# Designing a minibinder against a Sphingomonadales DNA breaking-rejoining protein

The target is a DNA breaking-rejoining protein from Sphingomonadales, possibly a single domain of it: MAFSPVLAQAVSRITFAKGNDNASVTGSINSRQYRDYKLRVGAHQSLGVSLITEGNAYFNILPPGSKDVAVYNSSTNGNDATGIETVAGDYTIRVYLMGAAKYSKKPVSYQLSVSVM

The starting design is a minibinder of 93 residues: DDELAKIAEEIEKEGKEYLKQIKKLVKKYLKKKGFENLKKVYEEILKKYFPDVEVLLYLTPDDIVHDIAFDLVLLEKLNKEKAKEAIKYLKEN

Modelled complex:
Amino acid sequence: MAFSPVLAQAVSRITFAKGNDNASVTGSINSRQYRDYKLRVGAHQSLGVSLITEGNAYFNILPPGSKDVAVYNSSTNGNDATGIETVAGDYTIRVYLMGAAKYSKKPVSYQLSVSVM
Amino acid sequence: DDELAKIAEEIEKEGKEYLKQIKKLVKKYLKKKGFENLKKVYEEILKKYFPDVEVLLYLTPDDIVHDIAFDLVLLEKLNKEKAKEAIKYLKEN
């Protein structure tokens, strides 16, 4: 039996190209997989996060130091978070699945866009 | 497994009203017992009724409410008596 490598082995880091205040990444998960995206931000900035997907994918924004308590939950507040005032540190954006997608092996693809201004 | 996935898809198409009812039940317990107690009860329900499913603790309270409610509705589709046991366990703990 062969196991495919899991991207979650390494936490992905989002960085901005020089001069940019935004970035976009794509990903794919299934079942109860999740992906963490780390983003270094300064204090008193405005964080925006948008998730585009055809499936039942959502994200949480975890502030620096948090393991499981989010400042934003897209499953209740929508896949477009705007105006999140930041503290300095590494934020985690955790993309995960809800509903029936949690029990399916069919991949759910998404595009995650972030901005810090 | 494929059987669970098929039943879970049926819930999303046809089971939304019962899911809403169960979510209200879980929200009531969250308010009474708190988030840490609800996580403990959820872990026990998964351990007993869904032993092959990994416990995910990537939580806001709203996420756990939906997850528990969805799993209870799924359990009822599989076995009504087990679902009654799980709901009773939730209410008693």

The site combines a strand surface, carrying target Tyr34, Asn73, Arg94 and Tyr96, with a stretch of loop and helix running from target Met98 to Ser104. Target Arg32 and Asp68 contribute from other loops. The binder meets this surface mainly with helix 1, helix 3 and the loop leading into helix 3.

All structures and changes in binding described here are computational predictions, and none has been observed experimentally. Each round makes substitutions in the binder and compares the variant with the incumbent, the best design up to that point.

## The two helices and the loop before helix 3

Round 1 puts isoleucine in place of Leu4, histidine in place of Ala5, tryptophan in place of Tyr58 and methionine in place of His66. Predicted affinity is essentially unchanged, and the starting design remains the incumbent. Ile4 still rests on target Tyr103, while His5 extends its reach from target Ser104 to Ala100 and Tyr103. Trp58 keeps target Arg94 and Tyr96 and adds Tyr34 and Asp68, but Met66 gives up the histidine's contact with target Met98. Gains and losses may cancel here.

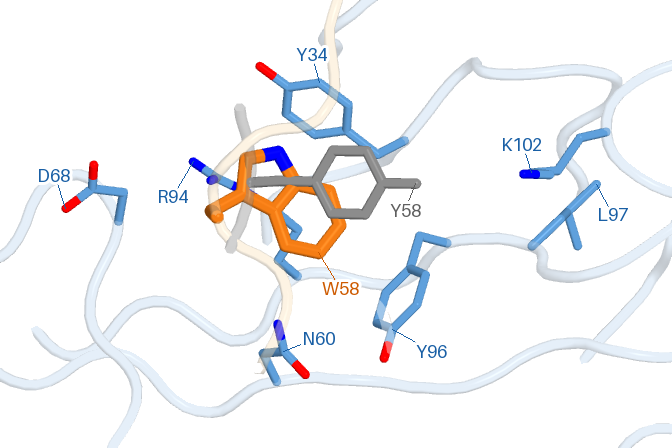
Tryptophan in place of Tyr58 near target Tyr34, Arg94 and Tyr96, with the old side chain in gray, the new one in orange and target residues in blue. These views use one predicted model apiece and draw its polar contacts as dashes; the text follows the consensus of the predictions, so the two can differ.

In round 2, alanine in place of Glu54 makes predicted affinity fall, and the substitution is dropped. The variant cannot be placed reliably on the target. Glu54 only grazes target Arg32, so direct contacts explain little, although its negative charge may help near that arginine.

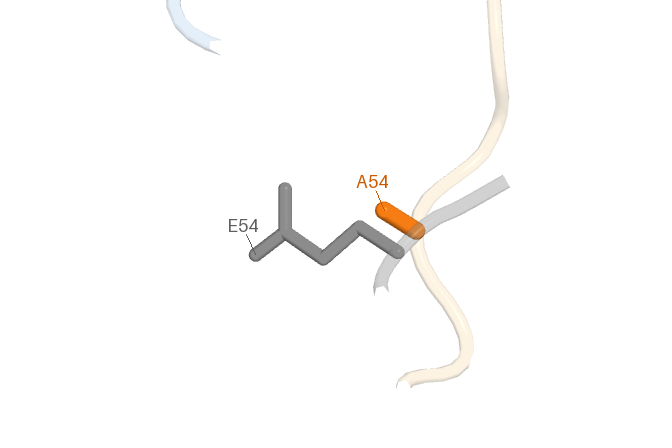
Alanine in place of Glu54, overlaid on the earlier design's pose, with no target residue near enough to draw.

Round 3 tests isoleucine in place of Val53. Predicted affinity holds steady, so the incumbent stays. Both branched hydrophobic side chains lie against target Arg32, and the extra carbon finds no new partner. Farther along the loop, binder Thr60 loses touch with target Asn73.

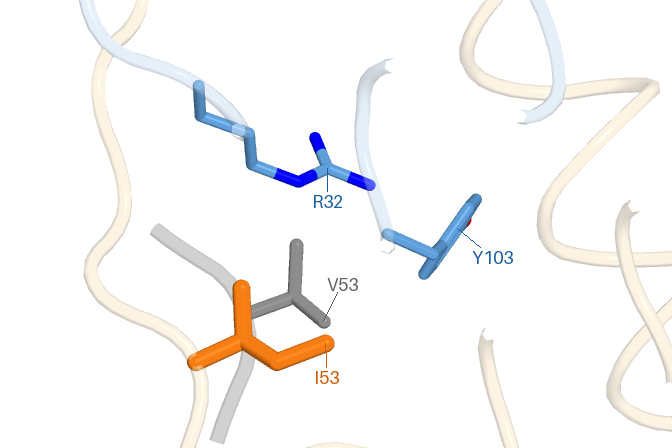
Isoleucine in place of Val53, with target Arg32 and Tyr103.

Round 4 combines valine in place of Asp1, lysine in place of Glu9, threonine in place of Asp63 and histidine in place of Phe70. Predicted affinity falls, no dependable pose emerges, and the set is discarded. Asp1 and Glu9 are marginal to the interface, whereas Asp63 hydrogen-bonds to target Ser75 and Tyr96, and Phe70 covers target Gly99, Ala100 and Tyr103. Disturbing either of the latter pair could be costly, but their effects cannot be separated.

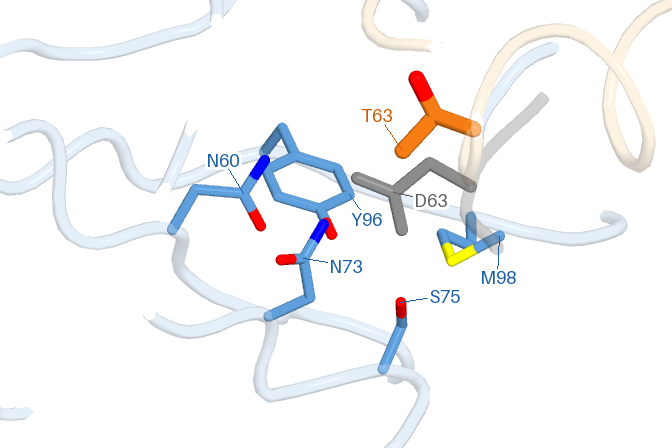
Threonine in place of Asp63, with target Asn73, Ser75 and Tyr96.

With glycine in place of Leu4 in round 5, predicted affinity falls and the leucine is kept. The variant has no reliable pose. Glycine removes the side chain that lies on target Tyr103 and also tends to destabilize helices, and either effect could account for the loss.

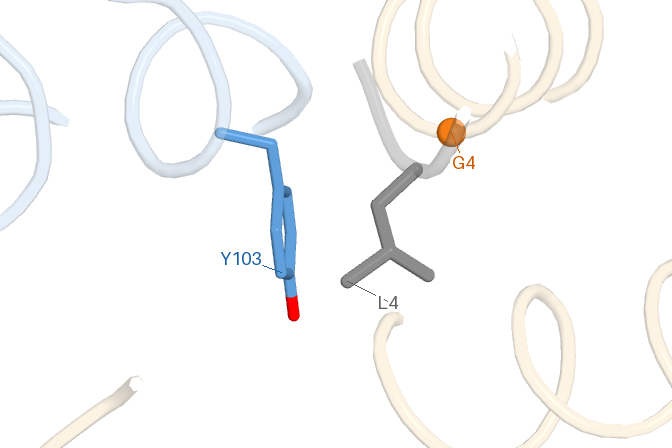
Glycine in place of Leu4, beside target Tyr103.

## Contacts around target Tyr96 and Tyr103

Round 6 introduces leucine in place of Ala5, which leaves predicted affinity about level and is not adopted. The leucine keeps target Ser104 and adds Ala100. Meanwhile binder Glu36 comes close to the similarly charged target Asp68, and binder Thr60 leaves target Asn73, changes that may offset the added packing.

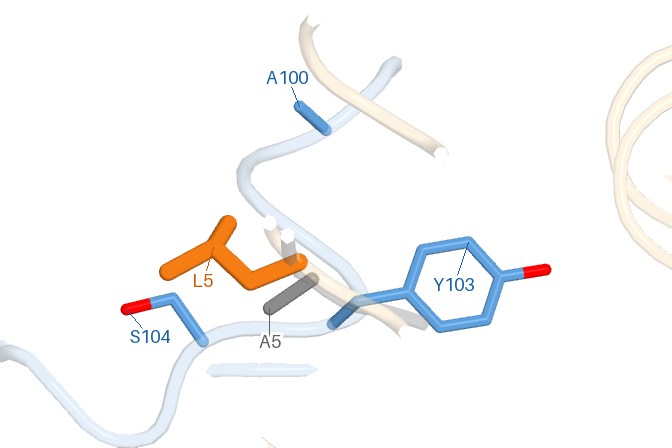
Leucine in place of Ala5, with target Ala100, Tyr103 and Ser104.

Round 7 places tyrosine in place of both Leu4 and Val53, glutamate in place of Asp63 and tryptophan in place of Leu74. The result is a fall in predicted affinity, and the incumbent stands. Every new side chain is larger than the old one, and both Leu4 and Leu74 already sit against target Tyr103. Crowding is plausible, but without a trustworthy pose it remains conjecture.

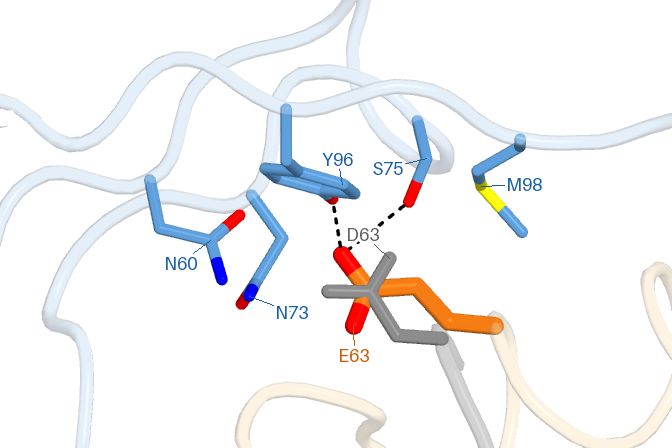
Glutamate in place of Asp63, with target Asn60, Asn73, Ser75 and Tyr96.

Round 8 brings leucine in place of Ala8, asparagine in place of Glu9, phenylalanine in place of Tyr58 and glutamine in place of Asp67. Predicted affinity shows little change, and none is carried forward. Leu8 retains target Ala100 and Tyr103, Asn9 has no lasting partner, and Phe58 exchanges target Arg94 for Tyr34 while staying on Tyr96. Gln67 cannot form the aspartate's salt bridge with target Lys102, but it hydrogen-bonds to the backbone of target Gly99. The binder shifts, bringing its Phe50 and Val53 onto target Tyr103, and appears to reach a different arrangement of similar merit.

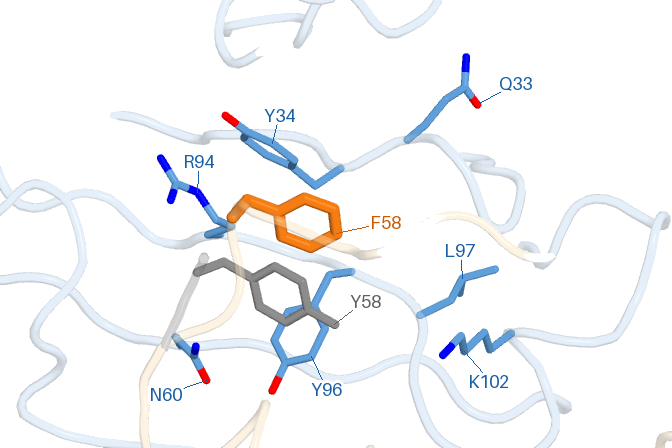
Phenylalanine in place of Tyr58, with target Tyr34, Arg94 and Tyr96.

In round 9 the substitutions are tyrosine in place of Glu9, asparagine in place of Lys39, leucine in place of Tyr58 and serine in place of Asp63. Predicted affinity falls, and the variant, which finds no convincing pose, is set aside. It removes the charge that pairs Lys39 with target Asp68, the ring lying on target Arg94 and Tyr96, and the carboxylate that meets target Ser75 and Tyr96. Any of these losses might contribute.

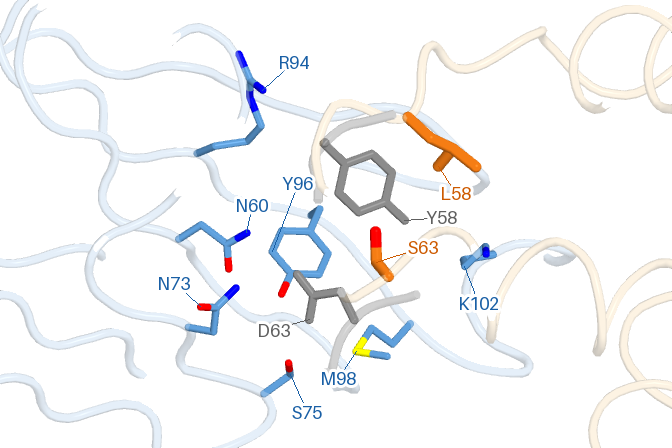
Leucine in place of Tyr58 and serine in place of Asp63, with target Ser75, Arg94 and Tyr96.

## The loop and the start of helix 3

Round 10 tests arginine in place of Leu56. Predicted affinity rises sharply, and this variant becomes the incumbent. The leucine lies against target Arg32 and Tyr34, while the arginine packs against target Arg32 and Lys102 and hydrogen-bonds to the backbone of target Leu97. Binder Tyr58 also leaves target Tyr96 and gains a hydrogen bond to the backbone of target Arg32.

Charge alone would argue against this substitution, since it sets a positive group near positive neighbours, and the salt bridge from binder Asp71 to target Arg32 disappears. Arginine, however, carries hydrogen-bond donors at the end of a long chain, well suited to reaching a backbone carbonyl. That anchoring probably outweighs the repulsion.

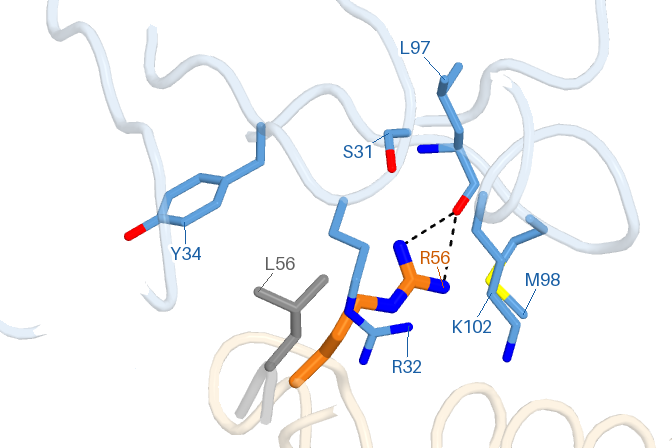
Arginine in place of Leu56, with target Arg32, Tyr34, Leu97 and Lys102.

Glutamine in place of Asp63 follows in round 11, and predicted affinity falls steeply, so the aspartate stays. In the incumbent, Asp63 hydrogen-bonds to target Asn73, Ser75 and Tyr96 and touches Met98. The glutamine retains only packing against Tyr96, and binder Thr60 loses its hydrogen bond to target Asn73 too. In this setting the longer, neutral side chain apparently fails to align with the polar cluster, and new polar contacts elsewhere do not compensate.

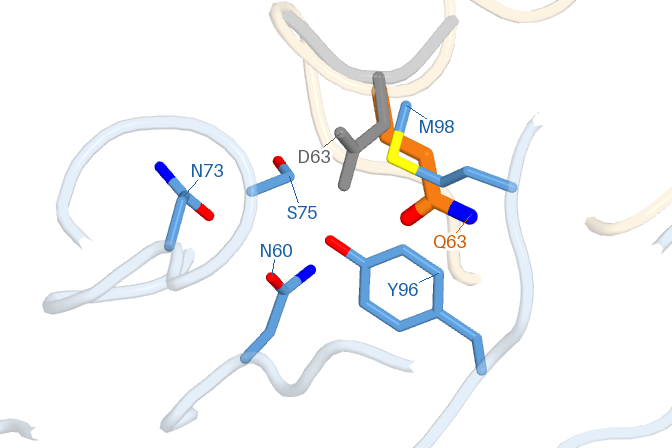
Glutamine in place of Asp63, with target Asn73, Ser75, Tyr96 and Met98.

Round 12 puts aspartate in place of Leu57. Predicted affinity falls, and the incumbent is unchanged. The leucine only brushes target Asp68, and the aspartate makes no persistent contact. Binder Ala8 loses target Tyr103, while binder Glu12 and Asp63 gain hydrogen bonds to target Asn56 and Asn60, respectively. These mixed changes offer no clear explanation.

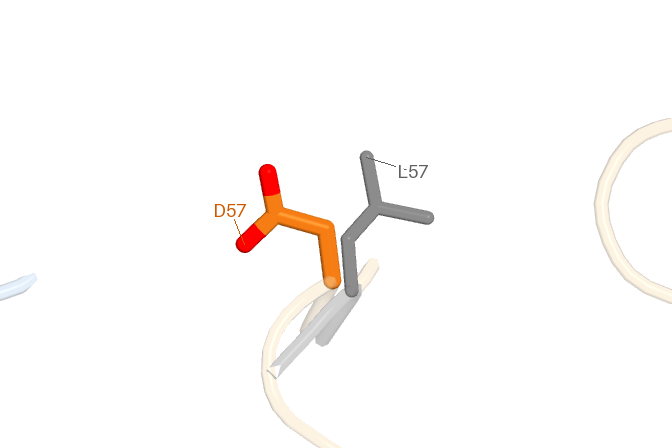
Aspartate in place of Leu57, with no target residue close enough to be shown.

Round 13, with methionine in place of Arg56, produces a large fall in predicted affinity and is not retained. Methionine is long and flexible but has no side-chain donor, and it settles against target Tyr34 and Tyr96. The hydrogen bond to the target Leu97 backbone vanishes, as does the one from binder Tyr58 to target Arg32. Binder Asp71 recovers its salt bridge to Arg32, which suggests that this ion pair is worth less than the arrangement Arg56 supports.

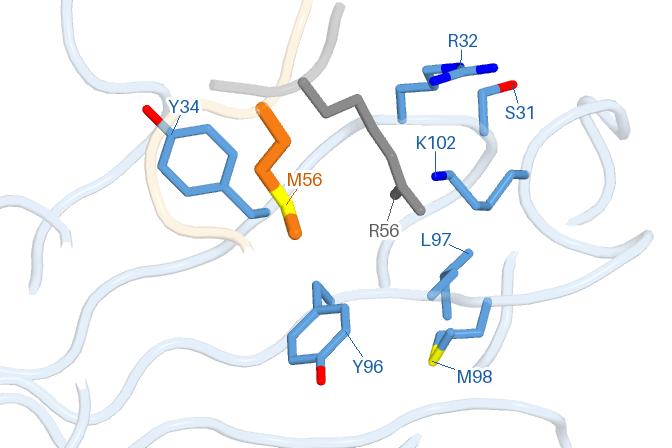
Methionine in place of Arg56, with target Tyr34, Tyr96, Leu97 and Lys102.

Round 14 joins serine in place of Arg56, histidine in place of Tyr58, methionine in place of Asp63 and valine in place of Leu74. Predicted affinity falls, leaving the incumbent in place. Ser56 just skims target Tyr34, and Met63 touches target Tyr96 without the aspartate's hydrogen bonds. Val74 stays on target Tyr103, and His58 hydrogen-bonds to target Tyr34 and Arg94 as the binder shifts. Those new bonds may soften the losses, although no substitution is isolated here.

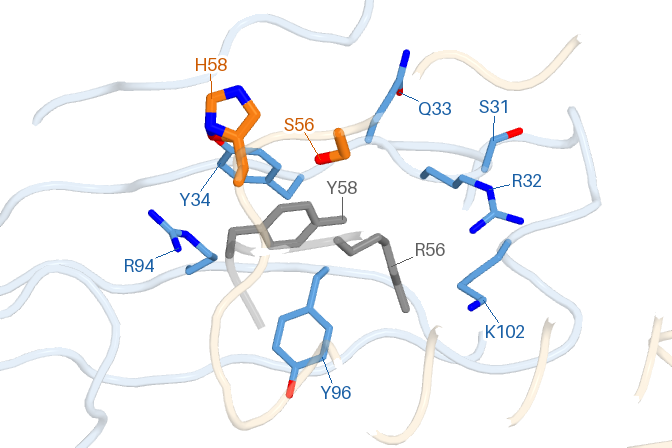
Histidine in place of Tyr58 and serine in place of Arg56, with target Arg32, Tyr34 and Arg94.

In round 15, proline in place of Arg56 causes predicted affinity to fall heavily, and the arginine is kept. Proline makes only glancing contact with target Arg32 and reaches neither Leu97 nor Lys102. Leucine, methionine, serine and proline all lack the bond to the target Leu97 backbone, supporting the inference that this position needs both reach and a donor.

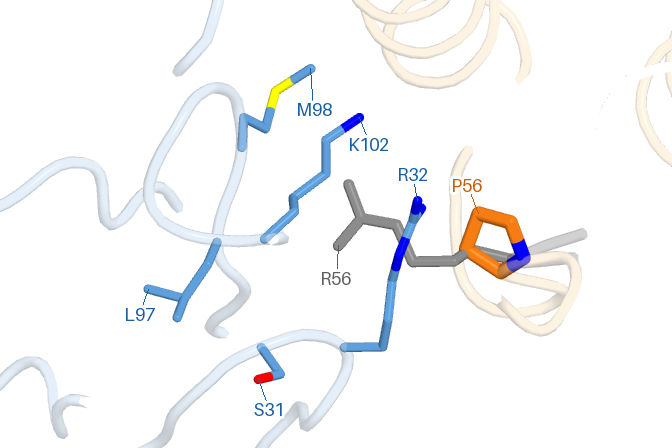
Proline in place of Arg56, with target Arg32, Leu97 and Lys102.

## Helix 1 and accompanying positions

Round 16 sets threonine in place of Ala8, tyrosine in place of both Glu12 and Glu54, and proline in place of Leu74. Predicted affinity falls markedly, no credible pose is found, and the variant is dropped. In the incumbent, Ala8 fits against target Ala100 and Tyr103, Glu12 hydrogen-bonds to the Ala100 backbone, and the backbone of Glu54 bonds to target Arg32. Bulkier residues could disturb these contacts, and proline could distort helix 3 where Leu74 meets target Tyr103. The cause cannot be narrowed further.

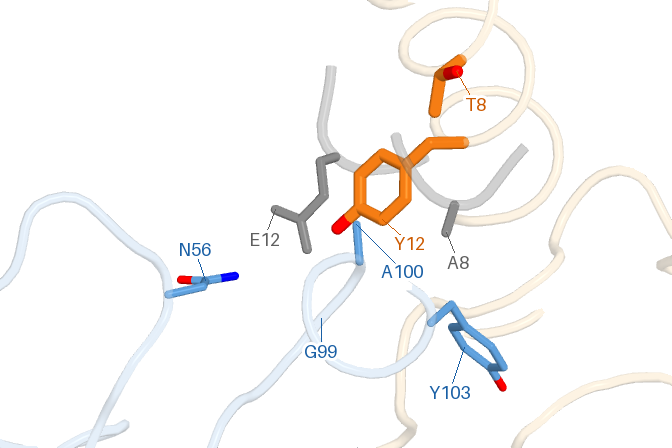
Tyrosine in place of Glu12 and threonine in place of Ala8, overlaid on the earlier design's pose, with target Asn56, Gly99, Ala100 and Tyr103.

Round 17 combines proline in place of Glu9, valine in place of Ile11, aspartate in place of Leu57 and glutamine in place of Asp63. Predicted affinity rises substantially, and all four pass into the new incumbent. Pro9 keeps the contact with target Ala100, Val11 has no stable target partner, and Asp57 only grazes target Asp68. Gln63 now hydrogen-bonds to target Asn60, Asn73, Ser75 and Tyr96, while binder Phe70 gains packing against target Lys102.

Asp57 and Gln63 each lower predicted affinity when introduced alone, so their value depends on context. An amide can both donate and accept hydrogen bonds, and the accompanying substitutions may position Gln63 to exploit this. Which of them matters is unresolved.

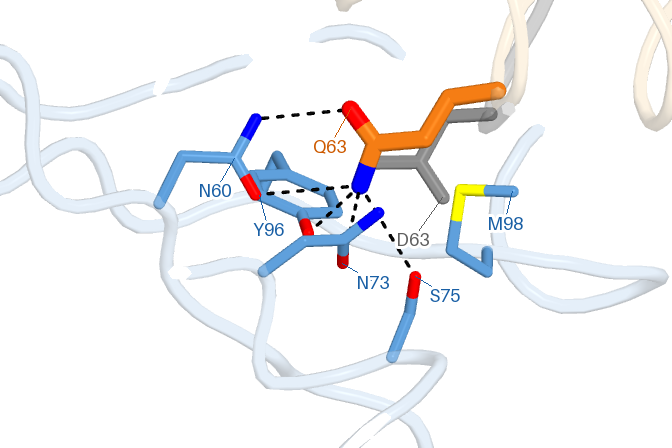
Glutamine in place of Asp63, with target Asn60, Asn73, Ser75 and Tyr96.

Round 18 tests leucine in place of Ala5 in this new background. Predicted affinity falls, and the alanine stays. The leucine turns a faint contact with target Tyr103 into firm packing, and binder Glu12 gains a hydrogen bond to target Asn56, so the contacts do not explain the decline. As in round 6, added bulk here brings no benefit.

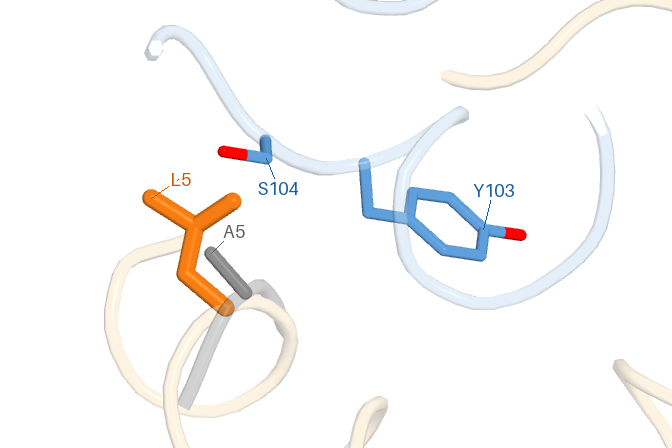
Leucine in place of Ala5, with target Tyr103 and Ser104.

## What the target asks of a binder

The best design overall comes from round 17 and differs from the start by Pro9, Val11, Arg56, Asp57 and Gln63. Its predicted affinity is far above that of the starting design, and its interface is modelled with confidence.

Its sequence is: DDELAKIAPEVEKEGKEYLKQIKKLVKKYLKKKGFENLKKVYEEILKKYFPDVEVRDYLTPDQIVHDIAFDLVLLEKLNKEKAKEAIKYLKEN

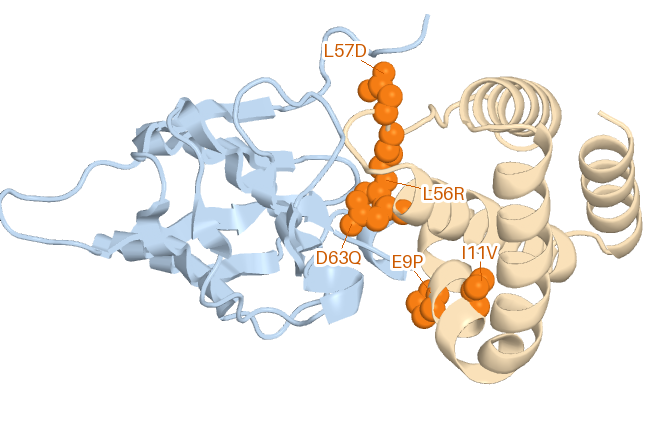
The whole final complex, with the target in pale blue, the binder in pale orange and side chains that differ from the start as orange spheres.

The predictions most clearly favor arginine at binder position 56, where it reaches the target Leu97 backbone despite neighbouring positive charges. Beside it, an aromatic residue at position 58 suits target Tyr34 and Arg94. Position 63 calls for a polar side chain aligned with target Asn73, Ser75 and Tyr96. Aspartate serves, while glutamine is favored only in the company of Pro9, Val11 and Asp57.

The modelled interface also surrounds target Ala100 and Tyr103 with hydrophobic side chains from binder Leu4, Ala8, Phe70 and Leu74. Binder Glu12 bonds to the target Ala100 backbone, and binder Asp67 and Asp71 pair with target Lys102. Most of these positions are never varied alone, so their individual importance is less certain.

The predictions disfavor glycine at position 4, alanine at position 54, and side chains at position 56 that are short or cannot donate a hydrogen bond. Enlarging position 5 or 53 offers no predicted gain. What they reward is a binder that keeps target Tyr103 covered while setting its polar groups precisely against the target's backbone and the cluster around Tyr96.